Swaps in a minibinder against methylenetetrahydrofolate reductase

The target was a Bacillota methylenetetrahydrofolate reductase, possibly one domain of it: MLIPRFLTSWMPESDPVKYTVVSPCSDSVDAQLAKMERKVAAGAEYFQTQAVFAPEKFIKFMEQAKQFGKPVQVGIIIPKSAGMAKFMNNNVAGIHVPDEMLEELKADKEKTKAGITGVEIAARIIKECKPYCQGVHIMALGWESKIPDLLKLAEI

The starting minibinder had 78 residues: RIDREVDVDDEDALWEALADASKRPDEAVRIRLPPSLRGVRVRLRDEDGVQHLEVGRDEDASEDGDLVVNGNNIWYVR

Computed backbone of the complex, before any changes:
Amino acid sequence: MLIPRFLTSWMPESDPVKYTVVSPCSDSVDAQLAKMERKVAAGAEYFQTQAVFAPEKFIKFMEQAKQFGKPVQVGIIIPKSAGMAKFMNNNVAGIHVPDEMLEELKADKEKTKAGITGVEIAARIIKECKPYCQGVHIMALGWESKIPDLLKLAEI
Amino acid sequence: RIDREVDVDDEDALWEALADASKRPDEAVRIRLPPSLRGVRVRLRDEDGVQHLEVGRDEDASEDGDLVVNGNNIWYVR
């Protein structure tokens, strides 16, 4: 899939009429689809998602969301550590880092501290999601320096 | 009132301390930051019904600061 406007973004658009954030990995996908429908009717031109750590849930959500005909950017966080992932699971609605990724982050602490594990995880998520979306929204959270390696590894 | 204090040596320890603090929302925890994390800010911002995790560094910070955590409330303390 070629996306001519596949731009990396780490700041959301400030015009709320043109875009909305949705949570495809939430427990209430139907509520998110209803939000999308209302926002399209109100003039939304594109959507960004909350950070996705379960590509299969994002893909399933997009099977329904594609009916609205608007571009969707998948939200991506480079996980910095198992501690960060646990913090997000407990405190950030719509973020669900699976146990397998927690174990990846724990397996080699030096690799994880260097950002290599997190970039590998994020790149894998991007590769799985990119056939079903129109771009990525990277929430760098202080790791802007890792973005070039992430884009290269994710082949975007 | 601060109920406990924790020293962290690096960013991984910071995230572990934040994750641990979130388990006890009635306790106020002061996390003392090392020089390598000077100016680091962590907060949750609610926008359009979505919580956004924000992590940044105040590059103009000239003094060490601590974080005080009470449940989901995270404060930069100078």

The binder's first helix lay against target Gly83, Met84 and Phe87, and its fourth strand against target Val21, Gln50, Met88 and Leu141. Acidic binder residues paired with nearby target lysines. Every structure and binding call here came from modeling, with nothing measured.

The first variant was Gln51Trp, in the fourth strand. Predicted direction of binding: downward. Gln51 had made a backbone hydrogen bond to target Gln50 and also bonded to the backbone of target Ala93. The variant could not be placed reliably; perhaps the indole was too bulky there. The start remained the current lead.

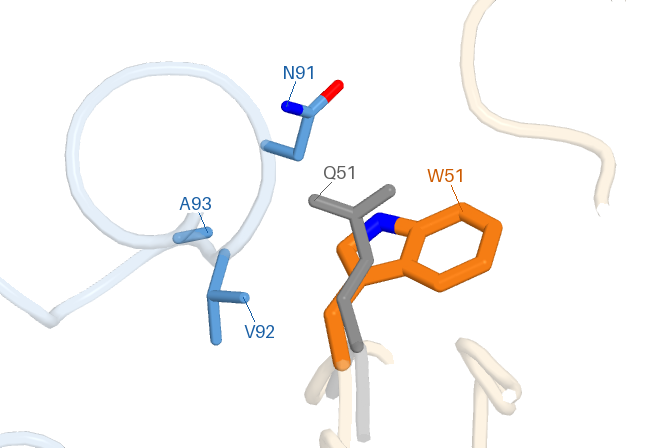
Gln51Trp near target Asn91, Val92 and Ala93, with the old side chain gray, the new one orange and target residues blue. In every panel, a dashed line is a polar contact in that particular model; the discussion ignores those that don't recur across predictions.

Looked at Glu16Arg with Glu54Gln next. Predicted call: reduced binding. In the first helix, Glu16 had bonded to the backbone of target Gly83 and paired with target Lys86, while strand residue Glu54 only grazed target Leu141. No dependable complex emerged. Arginine beside a lysine may have been repelled, though the swaps were not separated.

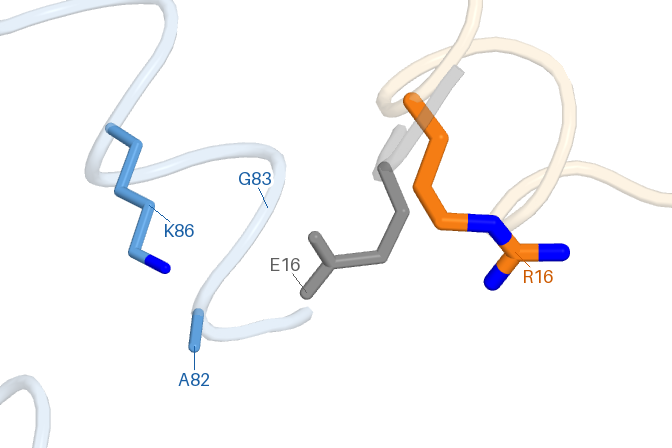
Glu16Arg near target Ala82, Gly83 and Lys86.

Predicted binding after Lys23Glu with Gln51Thr improved greatly. Thr51 kept the backbone bond to target Gln50 and traded the bond to target Ala93 for packing against target Val92. Helix position 23, previously without a steady contact, now brushed target Lys86 and Asn90. Binder Leu44 gained contact with target Phe87 as binder Ile74 lost it. Threonine suits strands and glutamate suits a neighboring lysine, so either could have helped. Both entered the current lead.

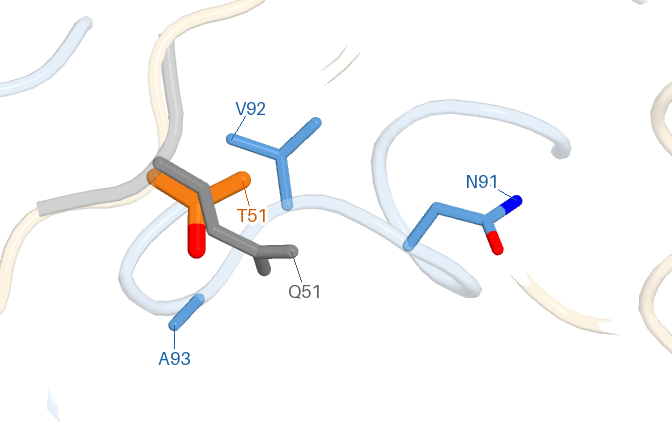
Gln51Thr near target Asn91, Val92 and Ala93.

So, Trp15Ala with Leu44Phe versus the current lead: the variant was predicted to bind far more weakly. Helix residue Trp15 had covered target Gly83, Met84 and Phe87, and Leu44, in the third strand, had met target Phe87 and Asn91. The new placement was uncertain. Alanine removed a broad nonpolar surface, and phenylalanine may have added crowding.

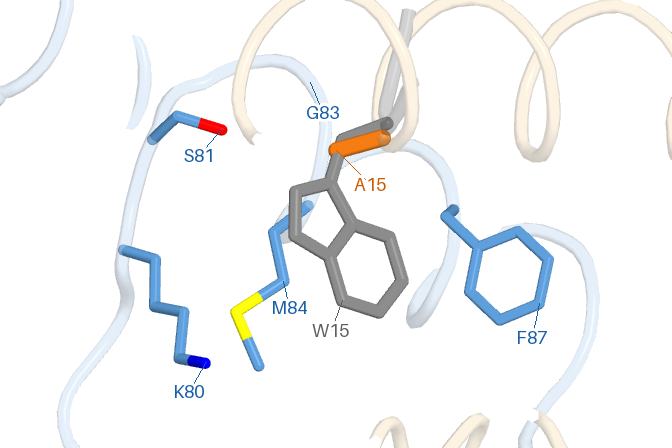
Trp15Ala, overlaid on the earlier design's pose, near target Gly83, Met84 and Phe87.

On the next prediction, Glu23Asp with Leu44Glu made binding much weaker. Glu23 had only skimmed target Lys86 and Asn90, whereas Leu44 had rested against target Phe87. With no trustworthy complex to inspect, a charge beside that aromatic ring seemed the likelier cause.

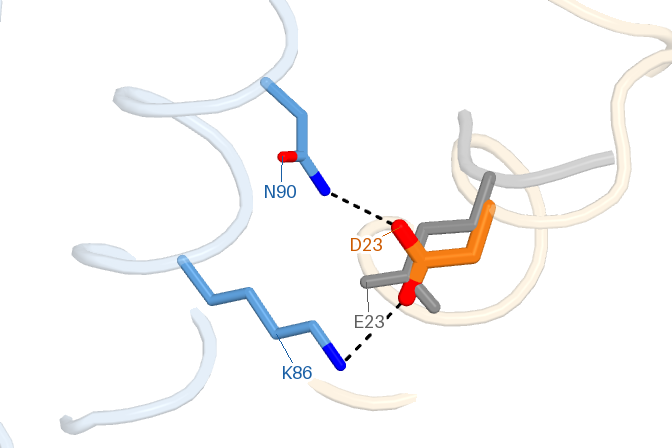
Glu23Asp near target Lys86 and Asn90.

Next came Asp12Trp with Leu18Glu, both in the first helix. Predicted direction of binding: sharply downward. In the current lead, Asp12 lay against target Lys113 and Leu18 against target Phe87. The variant found no settled position, possibly because it removed an acid from a positive neighborhood and put another in a hydrophobic one.

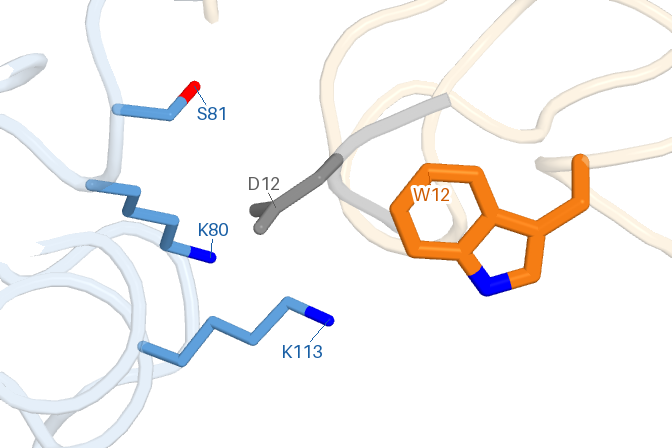
Asp12Trp, overlaid on the earlier design's pose, near target Lys80, Ser81 and Lys113.

Looked at Trp15Met with Leu18Ile. Predicted call: greatly reduced binding. Both original residues had pressed on target Phe87, and the new contacts could not be assigned. Since both replacements were hydrophobic, size and shape probably mattered at one or both positions.

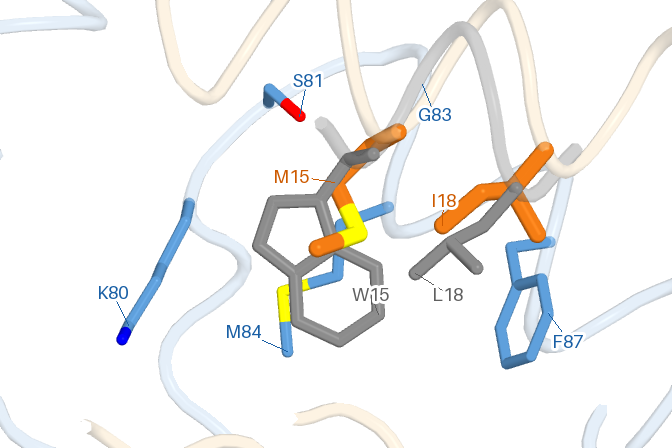
Trp15Met and Leu18Ile near target Gly83, Met84 and Phe87.

Modeled binding after Trp15Pro alone deteriorated severely, and no credible bound arrangement remained. Proline could hardly replace the indole across target Gly83, Met84 and Phe87, and, lacking a backbone NH, it may also have distorted the binder's helix.

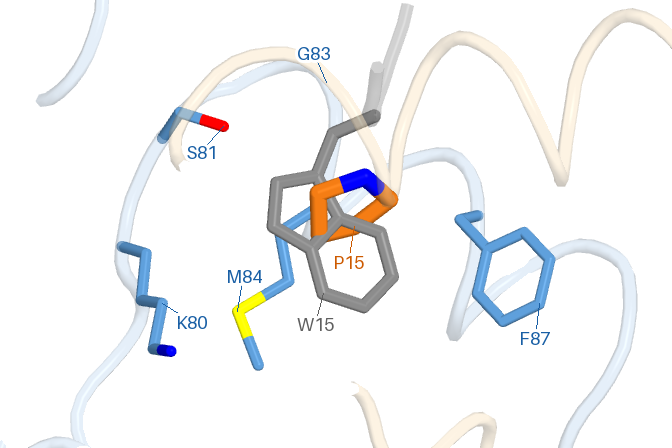
Trp15Pro, overlaid on the earlier design's pose, near target Gly83, Met84 and Phe87.

So, Glu16Asp with Asn72Asp versus the current lead: the variant was predicted to bind tighter. The shorter Asp16 eased away from target Gly83, and loop position 72 lost its faint touch on target Asn91. Binder Glu11 gained packing with target Lys80 and binder Ile74 with target Phe87, while binder Ala19 and Val42 lost theirs with target Lys86 and Phe87, respectively. These mixed shifts did not clearly explain the gain. Both swaps were carried forward.

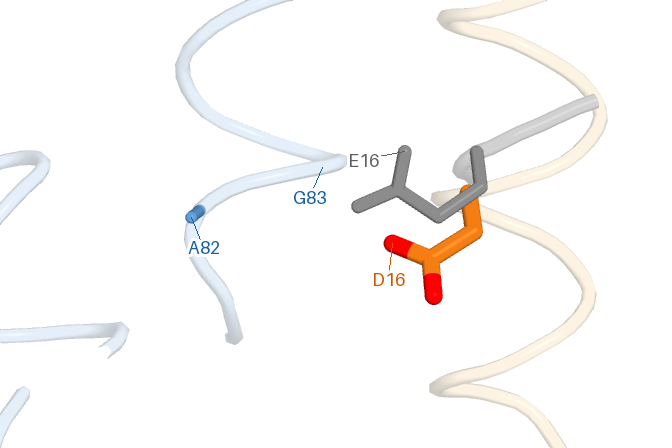
Glu16Asp near target Ala82 and Gly83.

On the next prediction, Trp75Thr in the sixth strand made binding stronger. Neither side chain held a steady contact with the target, but binder Ala19 regained target Lys86 and binder Ser22 settled against target Asn90. The effect was presumably indirect, perhaps through threonine's preference for strands. Thr75 joined the current lead.

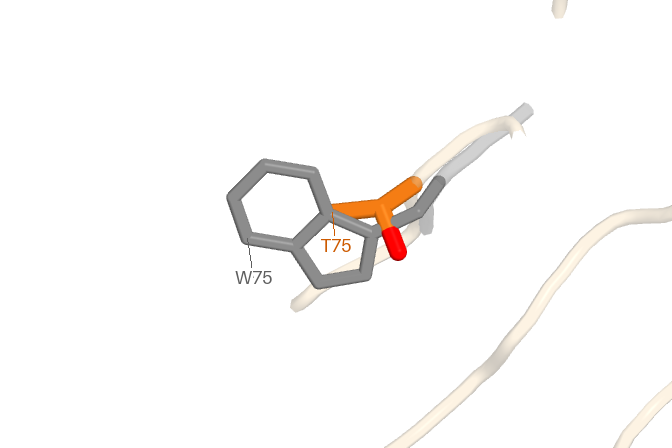
Trp75Thr, with no target residue close enough to be drawn.

Next came Leu44Ala with Gly71Ser. Predicted direction of binding: steeply downward. Ala44 no longer reached target Phe87 and only grazed target Asn91, which loop position 71 stopped brushing. Binder Ala19 also lost target Phe87, and binder Asp48 lost its backbone bond and salt bridge to target Lys35. New packing of binder Val42 with target Phe87 and binder Thr51 with target Ala93 did not compensate. A gap left by the leucine was a plausible cause, though not an isolated one.

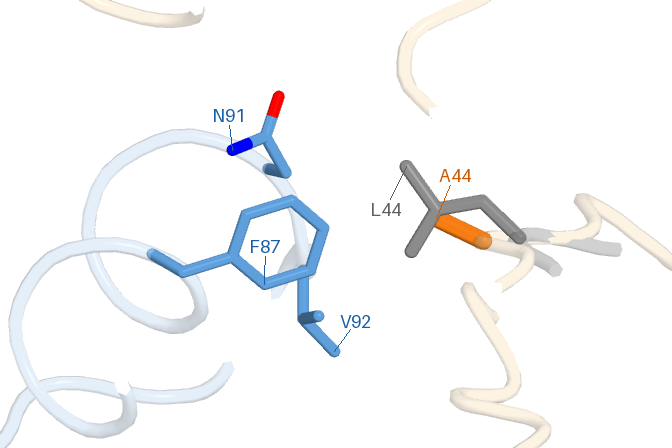
Leu44Ala near target Phe87, Asn91 and Val92.

Looked at Glu11Leu, Ala19Asp, Glu23Ala and Thr51Arg together. Predicted call: greatly reduced binding. In the current lead, Glu11 and Glu23 formed salt bridges with target Lys80 and Lys86, Ala19 nestled against target Gly83, Lys86 and Phe87, and Thr51 met target Val92. The variant had no reliable placement. Lost charge pairs, a buried acid or arginine's bulk could each have contributed.

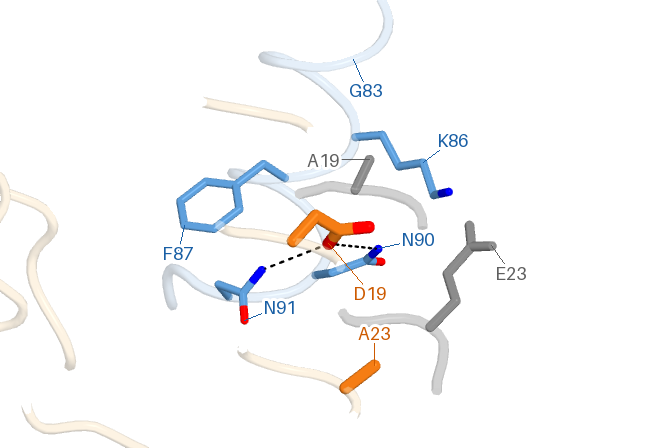
Ala19Asp and Glu23Ala near target Gly83, Lys86, Phe87 and Asn90.

Computed binding after Trp15Gln with Asp16Asn deteriorated sharply, leaving the complex ill defined. Asp16 had hardly reached target Gly83, so suspicion fell mainly on replacing the ring over target Met84 and Phe87 with a smaller, polar amide.

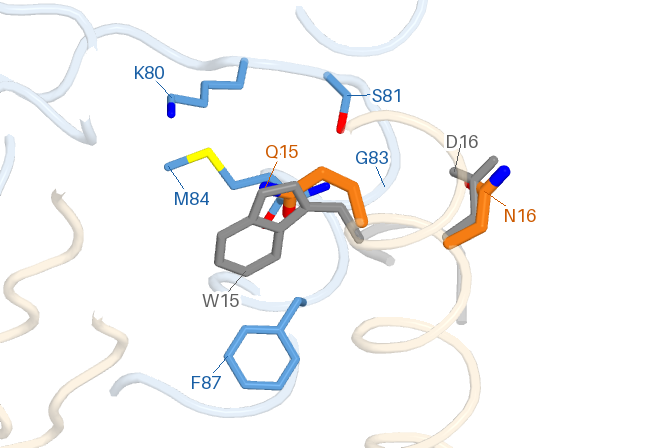
Trp15Gln and Asp16Asn near target Gly83, Met84 and Phe87.

So, Asp12Leu, Leu18Pro, Glu23Ala and Asp72Lys versus the current lead: the variant was expected to bind far more weakly. Asp12 and Glu23 had met target Lys113 and Lys86, Leu18 had met target Phe87, and Asp72 had lightly touched target Asn91. No convincing complex formed. Proline within the helix and the loss of acids facing lysines were both plausible causes.

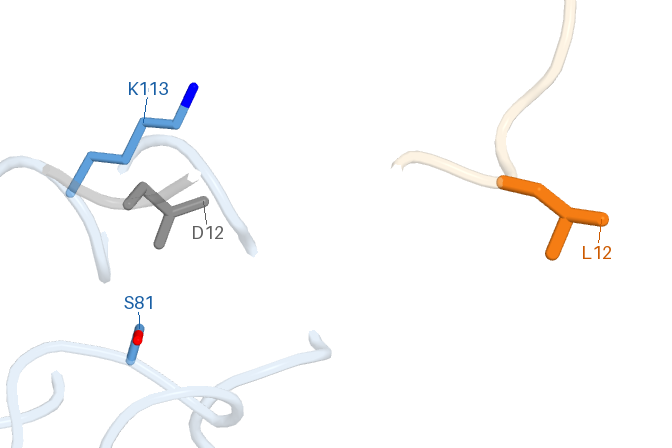
Asp12Leu, overlaid on the earlier design's pose, near target Ser81 and Lys113.

On the next prediction, Ala19Ile with Leu44Tyr made binding much weaker. Both original side chains had sat against target Phe87, and both replacements were larger. Crowding was a reasonable guess, but the variant's position was too uncertain to confirm it.

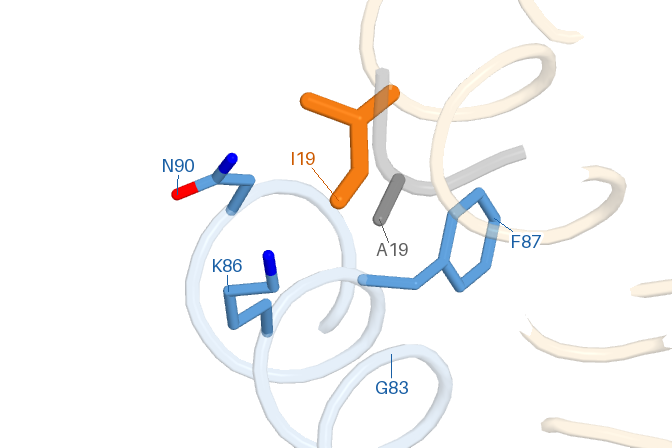
Ala19Ile near target Gly83, Lys86, Phe87 and Asn90.

Next came Leu44Ala, Asp48Lys, Leu53Tyr and Glu54Lys. Predicted direction of binding: sharply downward. Loop residue Asp48 had paired with target Lys35 and Lys39, Leu53 had rested on target Met88 and Leu141, and Glu54 had skimmed the latter. The new contacts were unresolved. Charge repulsion, an oversized tyrosine and the loss of Leu44 from target Phe87 could all have played a part.

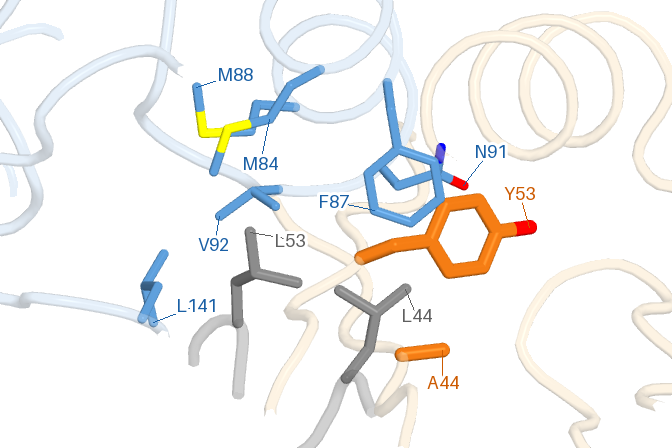
Leu53Tyr and Leu44Ala, overlaid on the earlier design's pose, near target Phe87, Met88 and Leu141.

Looked at Arg1Gly, Gly56Phe, Asp72Asn and Ile74Leu together. Predicted call: enhanced binding. The restored Asn72 hydrogen-bonded to target Asn91, while Leu74, in the sixth strand, touched target Phe87 more lightly than isoleucine had. Terminal position 1 and strand position 56 had no steady target contact before or after. Binder Glu23 exchanged its salt bridge with target Lys86 for a hydrogen bond to target Asn90, binder Ala19 lost target Phe87, and binder Leu44 lost target Asn91. The new hydrogen bonds may have helped, but no single swap could be credited. All four entered the current lead.

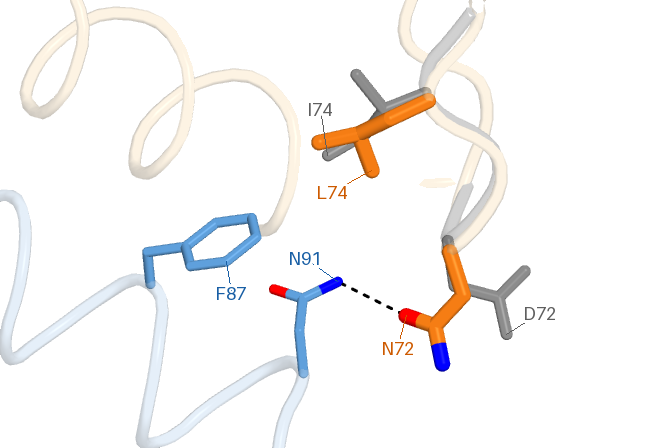
Ile74Leu and Asp72Asn near target Phe87 and Asn91.

Predicted binding after Asp16Asn with Leu44Ser deteriorated greatly. Asp16 had only brushed target Gly83, while Leu44 had leaned on target Phe87. The variant could not be positioned with confidence, and a small polar serine beside that ring seemed the likelier problem.

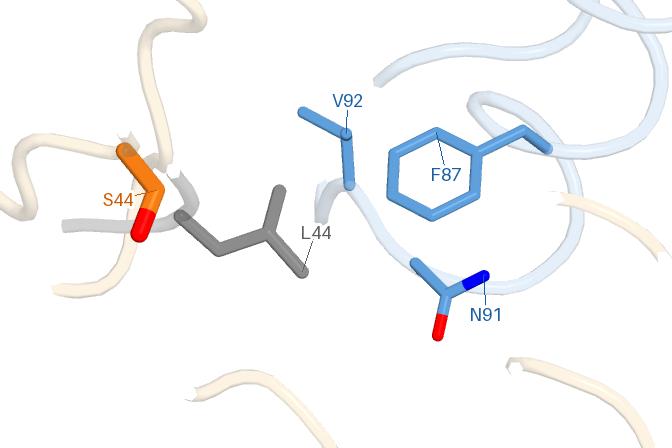
Leu44Ser near target Phe87, Asn91 and Val92.

The best design carried Arg1Gly, Glu16Asp, Lys23Glu, Gln51Thr, Gly56Phe, Ile74Leu and Trp75Thr. It had a confidently modeled interface and was predicted to bind far better than the start.

Its sequence was: GIDREVDVDDEDALWDALADASERPDEAVRIRLPPSLRGVRVRLRDEDGVTHLEVFRDEDASEDGDLVVNGNNLTYVR

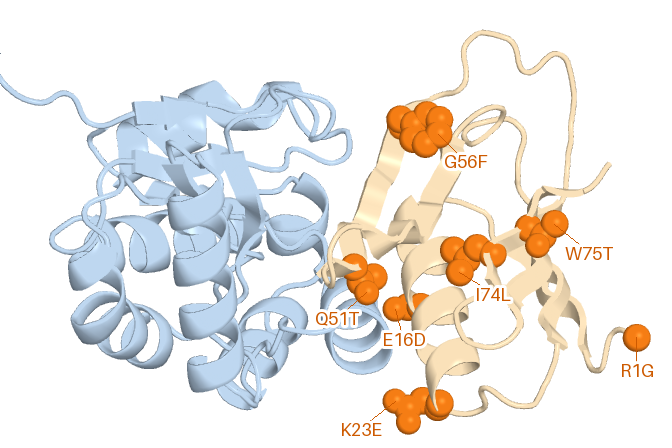
The whole final complex, with the target pale blue, the binder pale orange and side chains that differ from the start as orange spheres.

The predictions favored a closely fitted hydrophobic patch around target Gly83, Met84 and Phe87, built from the binder's broad Trp15, its Leu18 and Leu44, and its small Ala19. Every variant that altered these fared far worse, although only Trp15Pro was tested alone. Along the binder's fourth strand, the favored design had compact Thr51 against target Gln50 and Val92, and kept nonpolar Val50, Leu53 and Val55 over target Val21, Met88 and Leu141.

Around that core, the predictions favored keeping acids at binder positions 10, 11, 12 and 48, facing target Lys113, Lys80, Lys35 and Lys39, with polar binder Ser22, Glu23 and Asn72 bonding to target Asn90 and Asn91. They disfavored variants that put charge, gaps or extra bulk beside target Phe87, proline in the binder's first helix, large side chains at binder position 51, or positive charge opposite the target's lysines.